User: The target is the RNA polymerase sigma factor SigS from Lewinellaceae: MPLPHPDHRYLTALRENDSQTLEALYRLASPGVQQWVLANGGTMADARDLFQEALISLHRSAHQPDFCLQCPIGALIFTICRNQWISQLRRKKREAEVRKIEAERYIPESATVSAYERWEEDQLEKQRLDATLAQLSETCQQLLRLLARGISPAEAAERLGMSNANTVYRRKNACLTRWRELLEAK
The starting binder is a 68-residue minibinder: MTRSEQFDLLVRANNAGDISFQEFDNLARAMLRVTNPKAGPPQPAAERRERRLREVLRKYRAIVEAAA

Predicted starting complex, target first:
């Protein structure tokens, strides 16, 4: 395992909600983000919001036990802000500005940025699956959660007030059919 | 193979007892990633899970096609 970048201390401190660390990160990285956002169609308010969202993202990733920072933390923060701004421009249908930004030869500086982007995409896919599960009936949600924890159909029947394991089996299949339909619907 | 088709094959594997529901849930997450055109290359742990997904899908696709 490669050695972490010395800036990894900021991730550790973020996990512990250290306010001095947050202030240090603002001082270290906010000016570069501000300058870039202003040059790329945003306002100071946009830059502050992007930076705040980047810190929230870092806080979540700092709780991932195998996430290891191998680049300056300012480079990661900038990449998060850049990606988020591009996403906002697309939502606002400002495609000419997106094309200008993407025409610049921007390459993530390190394996850490690539690993963070892969982690973020995996989290989004998990959220999509969980959000679709939440659209099922309450009974389906309870049943599928019990089964995912390894609870037997017979025990699930007792906990949910169903007649027997066969009833659980039939309900599970109905729940999964509905879940598939919702995943197709987007 | 479509996402819906992959999901149905995973359900068959779970109903047959070849995979637990816990494994079904893990493989369904892998299915969402591999069918996402924006996904990057997998991390090493994801490679093992995606290999397992392909094995299960291959087996149950063959079973379904033989039954047709």
């Amino acid at each position: 395992m490669p050695l972490p970048h010395p800036d990894h201390r900021y991730l550790t401190a973020l996990r512990e909600n250290d306010s001095q660390t947050l202030e240090a990160l603002y001082r270290l990285a906010s000016p570069g983000v501000q300058q870039w956002v202003l040059a790329n169609g945003g306002t100071m308010a946009d830059a502050r919001d992007l930076f705040q969202e980047a810190l929230i993202s870092l806080h979540r990733s700092a709780h991932q036990p195998d996430f290891c920072l191998q680049c300056p933390i300012g480079a990661l923060i900038f990449t998060i802000c850049r990606n988020q701004w591009i996403s906002q421009l697309r939502r606002k249908k400002r495609e000419a500005e997106v094309r200008k930004i993407e025409a610049e030869r921007y390459i993530p500086e390190s394996a850490t940025v690539s690993a963070y982007e892969r982690w973020e995409e995996d989290q989004l896919e998990k959220q999509r699956l969980d959000a679709t599960l939440a659209q099922l009936s309450e009974t389906c949600q309870q049943l599928l959660r019990l089964l995912a924890r390894g609870i037997s159909p017979a025990e699930a029947a007792e906990r949910l007030g169903m007649s027997n394991a066969n009833t659980v089996y039939r309900r599970k299949n109905a729940c999964l059919t509905r879940w598939r339909e919702l995943l197709e619907a987007k | 193979m479509t996402r819906s088709e992959q999901f149905d094959l995973l359900v068959r594997a779970n109903n047959a007892g070849d995979i637990s529901f816990q494994e079904f849930d893990n493989l369904a997450r892998a299915m969402l990633r591999v069918t996402n055109p924006k996904a990057g290359p997998p991390q090493p742990a994801a490679e093992r899970r995606e290999r397992r997904l392909r094995e299960v899908l291959r087996k149950y696709r063959a079973i379904v096609e033989a039954a047709a």
How does it sit?

Expert: Every structure and binding effect here is a computational prediction, not a measurement. On the binder's first helix, Phe7 and Val11 meet a hydrophobic patch around target Leu176. Ser4 and Asp8 engage target Arg180, while Asn14 and Asn15 hydrogen-bond to target Lys172. From the second helix, Phe21 and Phe24 also cover Leu176, and Arg29 and Leu32 rest on target Leu129.

User: What does F7L do to this template?

Expert: Predicted affinity falls sharply. In the first helix, Phe7 lies against target Leu176, Trp179, Arg180 and Leu183, whereas the mutant has no reliable pose. Leucine is hydrophobic too, but may lack the broad, flat face this patch suits.

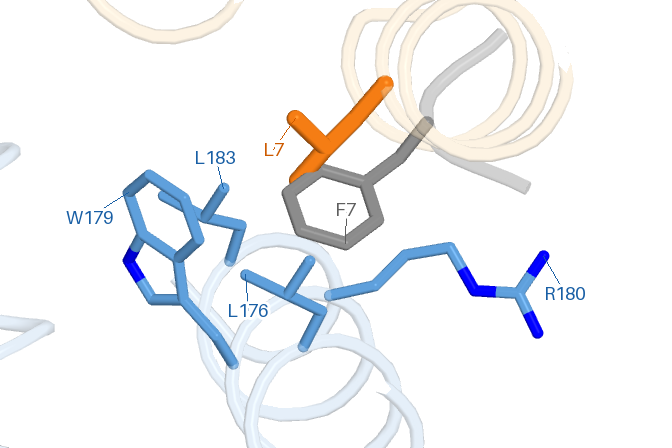
F7L beside target Leu176, Trp179, Arg180 and Leu183, with the old side chain gray, the new orange and the target blue. Dashes in these pictures mark polar contacts in a single prediction; a bond that most other predictions lack is treated as absent in the text.

User: And N15T, farther along that helix?

Expert: It is predicted to bind much worse. Asn15 touches target Tyr169 and hydrogen-bonds to Lys172 and Asn173. The mutant cannot be placed confidently, perhaps because threonine's shorter, branched side chain cannot replace the amide.

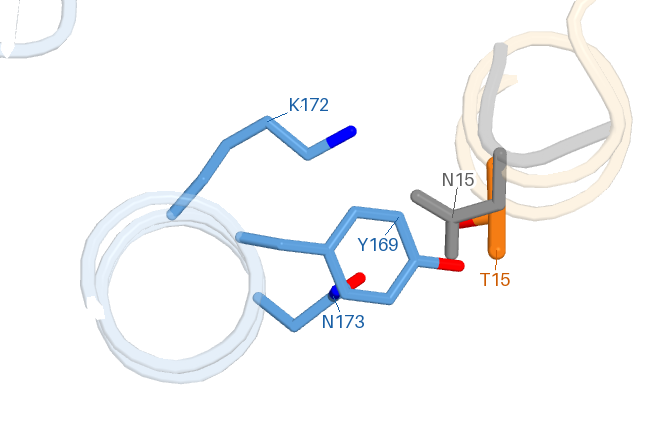
N15T overlaid on the earlier pose, near target Tyr169, Lys172 and Asn173.

User: What about A39P, in the loop?

Expert: This mutation is computed to be strongly unfavorable. Ala39 has no stable target contact, so contacts do not explain the mutant's uncertain placement. Proline might restrict the loop's shape.

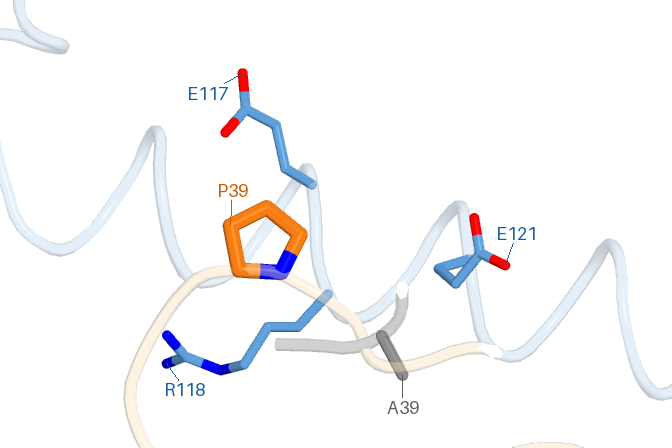
A39P overlaid on the earlier pose, near target Glu117, Arg118 and Glu121.

User: How do S4L and F7M fare together?

Expert: Predicted affinity drops steeply, with no dependable pose. Leucine removes the hydroxyl from Ser4, which hydrogen-bonds to target Arg180, and methionine replaces Phe7's ring with a flexible chain. Either could be responsible.

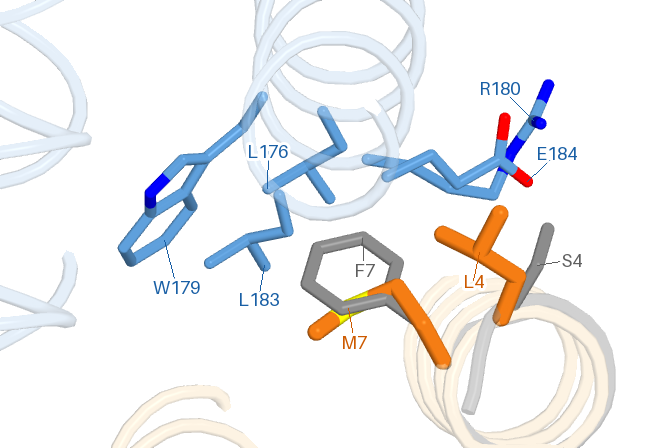
S4L and F7M overlaid on the earlier pose, near target Leu176, Trp179, Arg180, Leu183 and Glu184.

User: And S4H with F7I?

Expert: That mutant is predicted to bind far worse, and its position is unresolved. Histidine crowds more bulk into Ser4's place beside target Arg180 and Glu184, while isoleucine removes Phe7's ring. The effects cannot be separated, though the result resembles F7L.

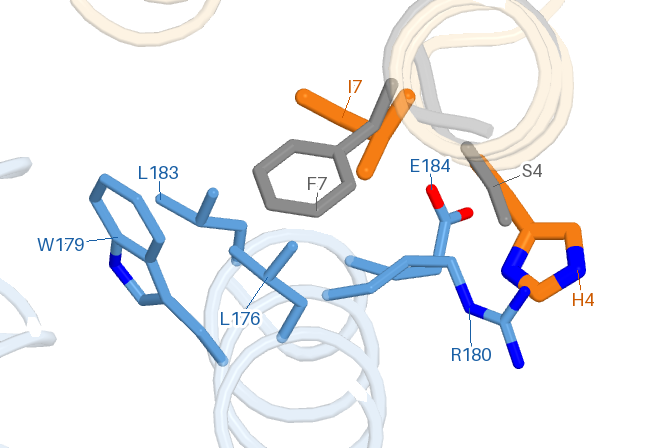
S4H and F7I beside target Leu176, Trp179, Arg180, Leu183 and Glu184.

User: What happens with R29K and P41Y?

Expert: The pair is computed to be unfavorable. Arg29, in the second helix, leans on target Lys126 and Leu129, while the loop's Pro41 has no lasting contact. Lysine keeps the charge but changes shape, and tyrosine may loosen the loop. Without a trustworthy pose, the cause stays open.

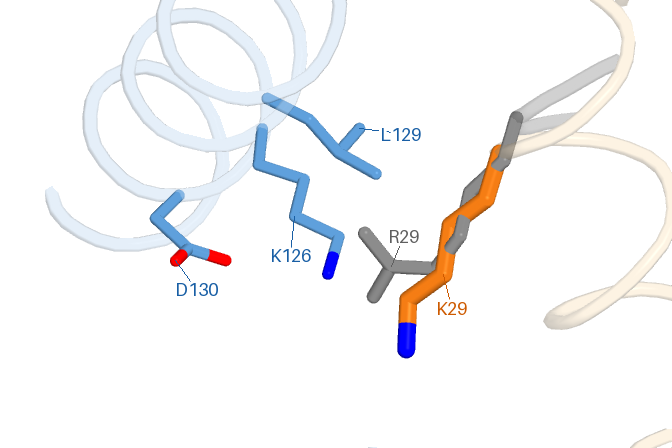
R29K beside target Lys126, Leu129 and Asp130.

User: How about L32F?

Expert: Predicted affinity falls. Leu32 nestles against target Leu129 from the second helix, and the mutant settles into no clear arrangement. A rigid ring may be too bulky here.

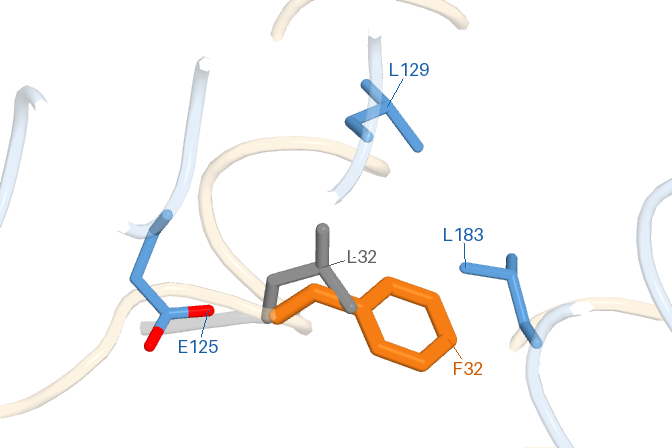
L32F overlaid on the earlier pose, near target Glu125, Leu129 and Leu183.

User: What does F7W do?

Expert: It is predicted to bind better and becomes the template. Trp7 retains phenylalanine's contacts and adds a hydrogen bond to target Leu176's backbone, suggesting that the patch accommodates either aromatic ring. Elsewhere, binder Arg33 gains a salt bridge to target Asp122 but approaches the like-charged Arg118, to which binder Pro41's backbone now hydrogen-bonds. Binder Ser4 loses its packing against target Arg180 and Glu184.

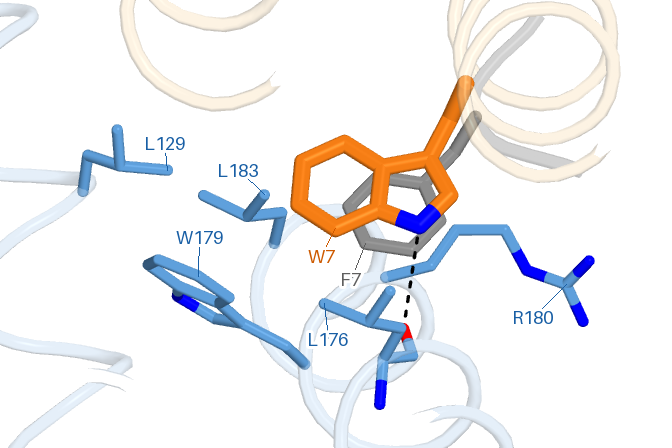
F7W beside target Leu129, Leu176, Trp179, Arg180 and Leu183.

User: And S4K on that template?

Expert: Predicted affinity is essentially unchanged, so Ser4 stays. Here serine hydrogen-bonds to target Glu184, whereas lysine lies against Arg180, bringing positive charges together. Binder Asp8 stops packing against Arg180, and binder Arg33 leaves the like-charged target Arg118. Gains and losses may cancel.

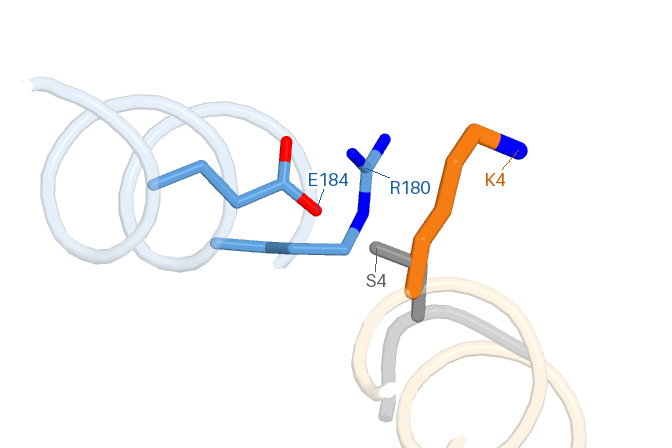
S4K beside target Arg180 and Glu184.

User: What about N36G with A45R?

Expert: Together they are computed to be highly unfavorable, and no convincing pose emerges. The loop's Asn36 only grazes target Glu121 and Glu125, as third-helix Ala45 does target Asp66. Such faint contacts explain little. Glycine's flexibility or arginine's bulk might be responsible.

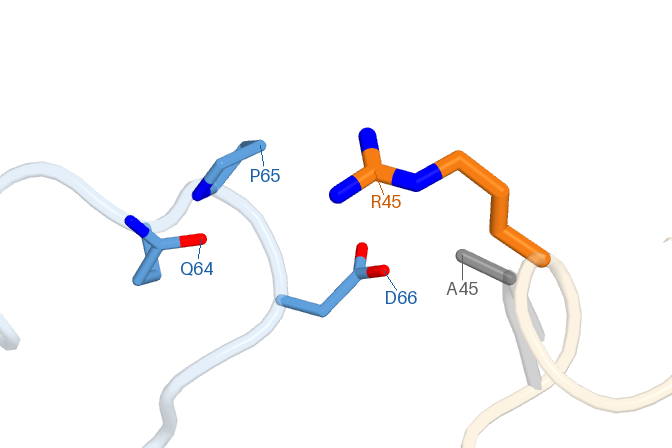
A45R overlaid on the earlier pose, near target Gln64, Pro65 and Asp66.

User: And R3Y with Q22E?

Expert: This mutant is predicted to bind worse. In the first helix, Tyr3 trades arginine's closeness to the like-charged target Arg128 for packing against Arg180, Leu183 and Glu184. In the second, Glu22 loses glutamine's contact and backbone hydrogen bond with target Ala148, plausibly because a carboxylate cannot donate one. Binder Gln43 gains a hydrogen bond to target Ala115's backbone, but the Arg33 salt bridge and Asp8 packing disappear. Neither mutation can be singled out.

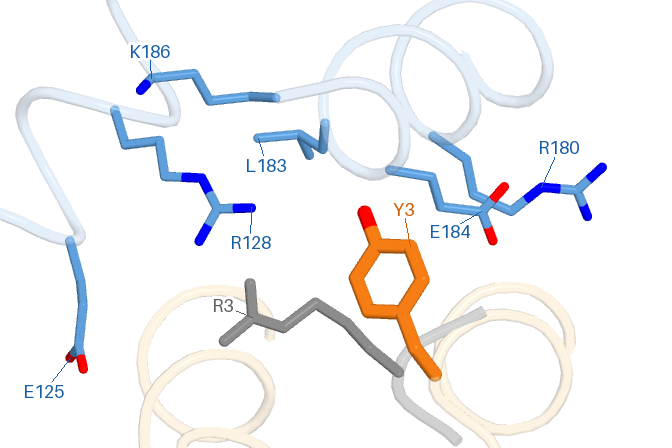
R3Y beside target Glu125, Arg128, Arg180, Leu183, Glu184 and Lys186.

User: What does F21E do?

Expert: Predicted affinity plunges. From the second helix, Phe21 covers target Leu144, Leu147, Ala148 and Leu176. The mutant lacks a credible pose, probably because this nonpolar surface offers little to compensate for burying a charge.

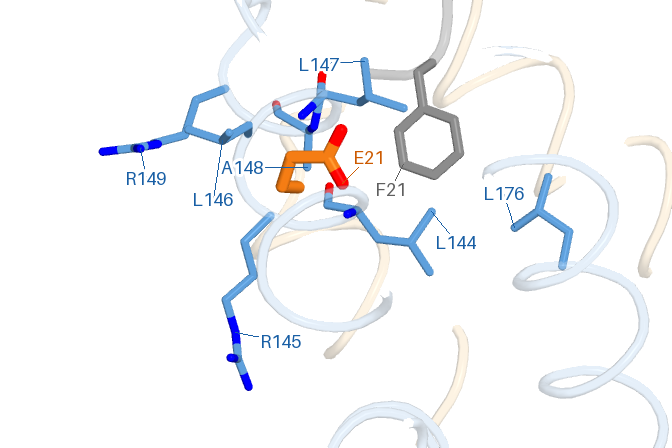
F21E overlaid on the earlier pose, near target Leu144, Leu147, Ala148 and Leu176.

User: And F21K with P41D?

Expert: The combination is computed to be very unfavorable, with no reliable placement. Lysine puts a charge on the same nonpolar surface, echoing F21E. Aspartate could also disturb the loop where Pro41's backbone bonds to target Arg118, so both may contribute.

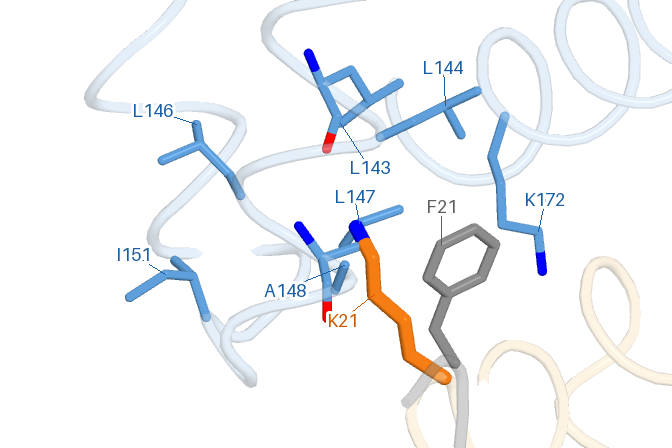
F21K overlaid on the earlier pose, near target Leu144, Leu147, Ala148 and Lys172.

User: How do D25T and Q43Y fare?

Expert: Predicted affinity rises, and both enter the template. In the second helix, Thr25 only skims target Leu129 and Trp179, as aspartate does, but removes a charge near them. In the loop, Gln43 just brushes target Asp66 and Ala115, whereas Tyr43 lies against Ala115, Arg118 and Trp119 and hydrogen-bonds to Asp122. Asp8's packing, Arg33's salt bridge and Pro41's hydrogen bond are lost. The added aromatic surface is a plausible benefit, but neither mutation is tested alone.

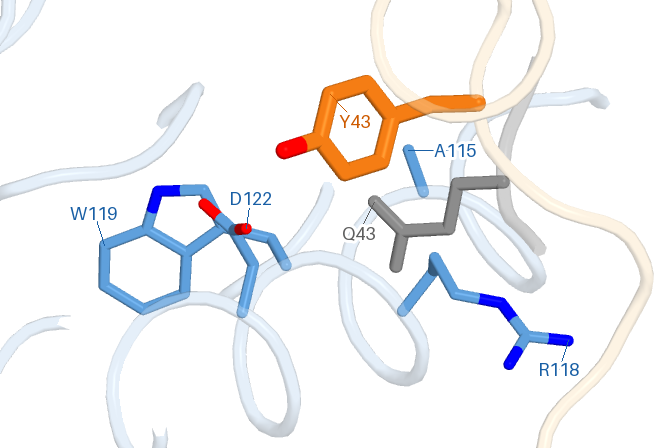
Q43Y beside target Ala115, Arg118, Trp119 and Asp122, with the old binder overlaid on the new pose.

User: What about W7F on this template?

Expert: The reversal is computed to be favorable and is kept. Phe7 gives up the hydrogen bond to target Leu176 but covers the same patch. Binder Arg3 now touches target Leu183 and bonds to its backbone, and binder Ser4 again packs against target Arg180. Binder Arg33 leaves target Arg118, while Tyr43 loses its bond to target Asp122. Since F7W is favorable without Thr25 and Tyr43, the preferred ring apparently depends on the rest of the binder.

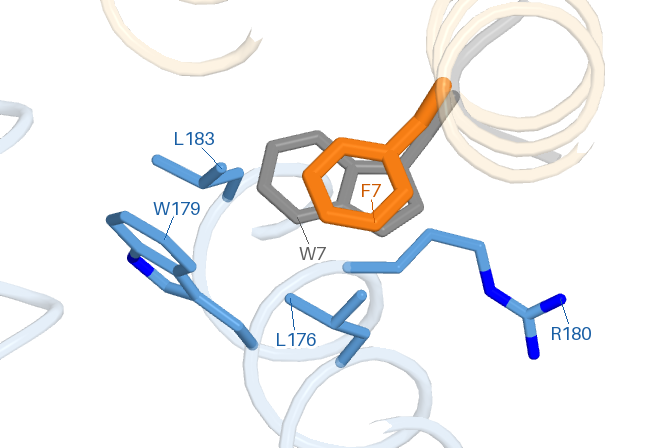
W7F beside target Leu176, Trp179, Arg180 and Leu183.

User: Which design comes out best?

Expert: That mutant, which differs from the start only by D25T and Q43Y, is predicted to bind far better than the starting design, in a confidently modelled pose: MTRSEQFDLLVRANNAGDISFQEFTNLARAMLRVTNPKAGPPYPAAERRERRLREVLRKYRAIVEAAA

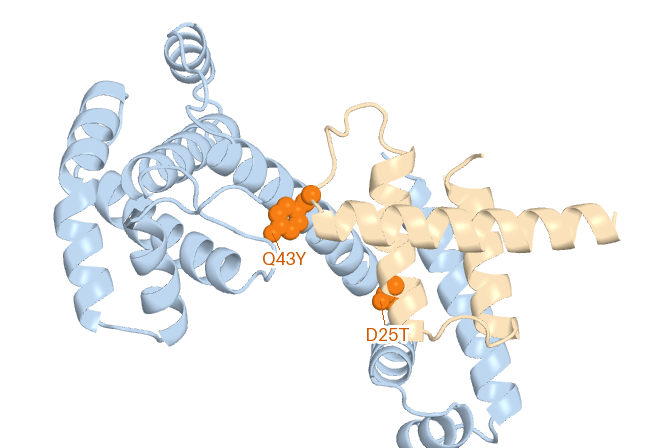
The final complex, with the target pale blue, the binder pale orange and side chains differing from the start as orange spheres.

User: So what does this target want?

Expert: The predictions favor an aromatic ring at binder position 7 against target Leu176 and Trp179, and phenylalanine at 21 over target Leu144 and Leu147. They favor asparagine at 15 for target Lys172 and Asn173, and leucine at 32 beside target Leu129. Thr25 and Tyr43 are favored as a pair, with the tyrosine against target Arg118 and Trp119.

The final model also has salt bridges from binder Asp8 to target Arg180, binder Arg29 and Arg49 to target Asp122, and binder Arg48 to target Asp66, though none is tested alone. Position 4 tolerates serine or lysine. The predictions argue against nonaromatic side chains at 7, charge at 21, threonine at 15, phenylalanine at 32 and proline at 39.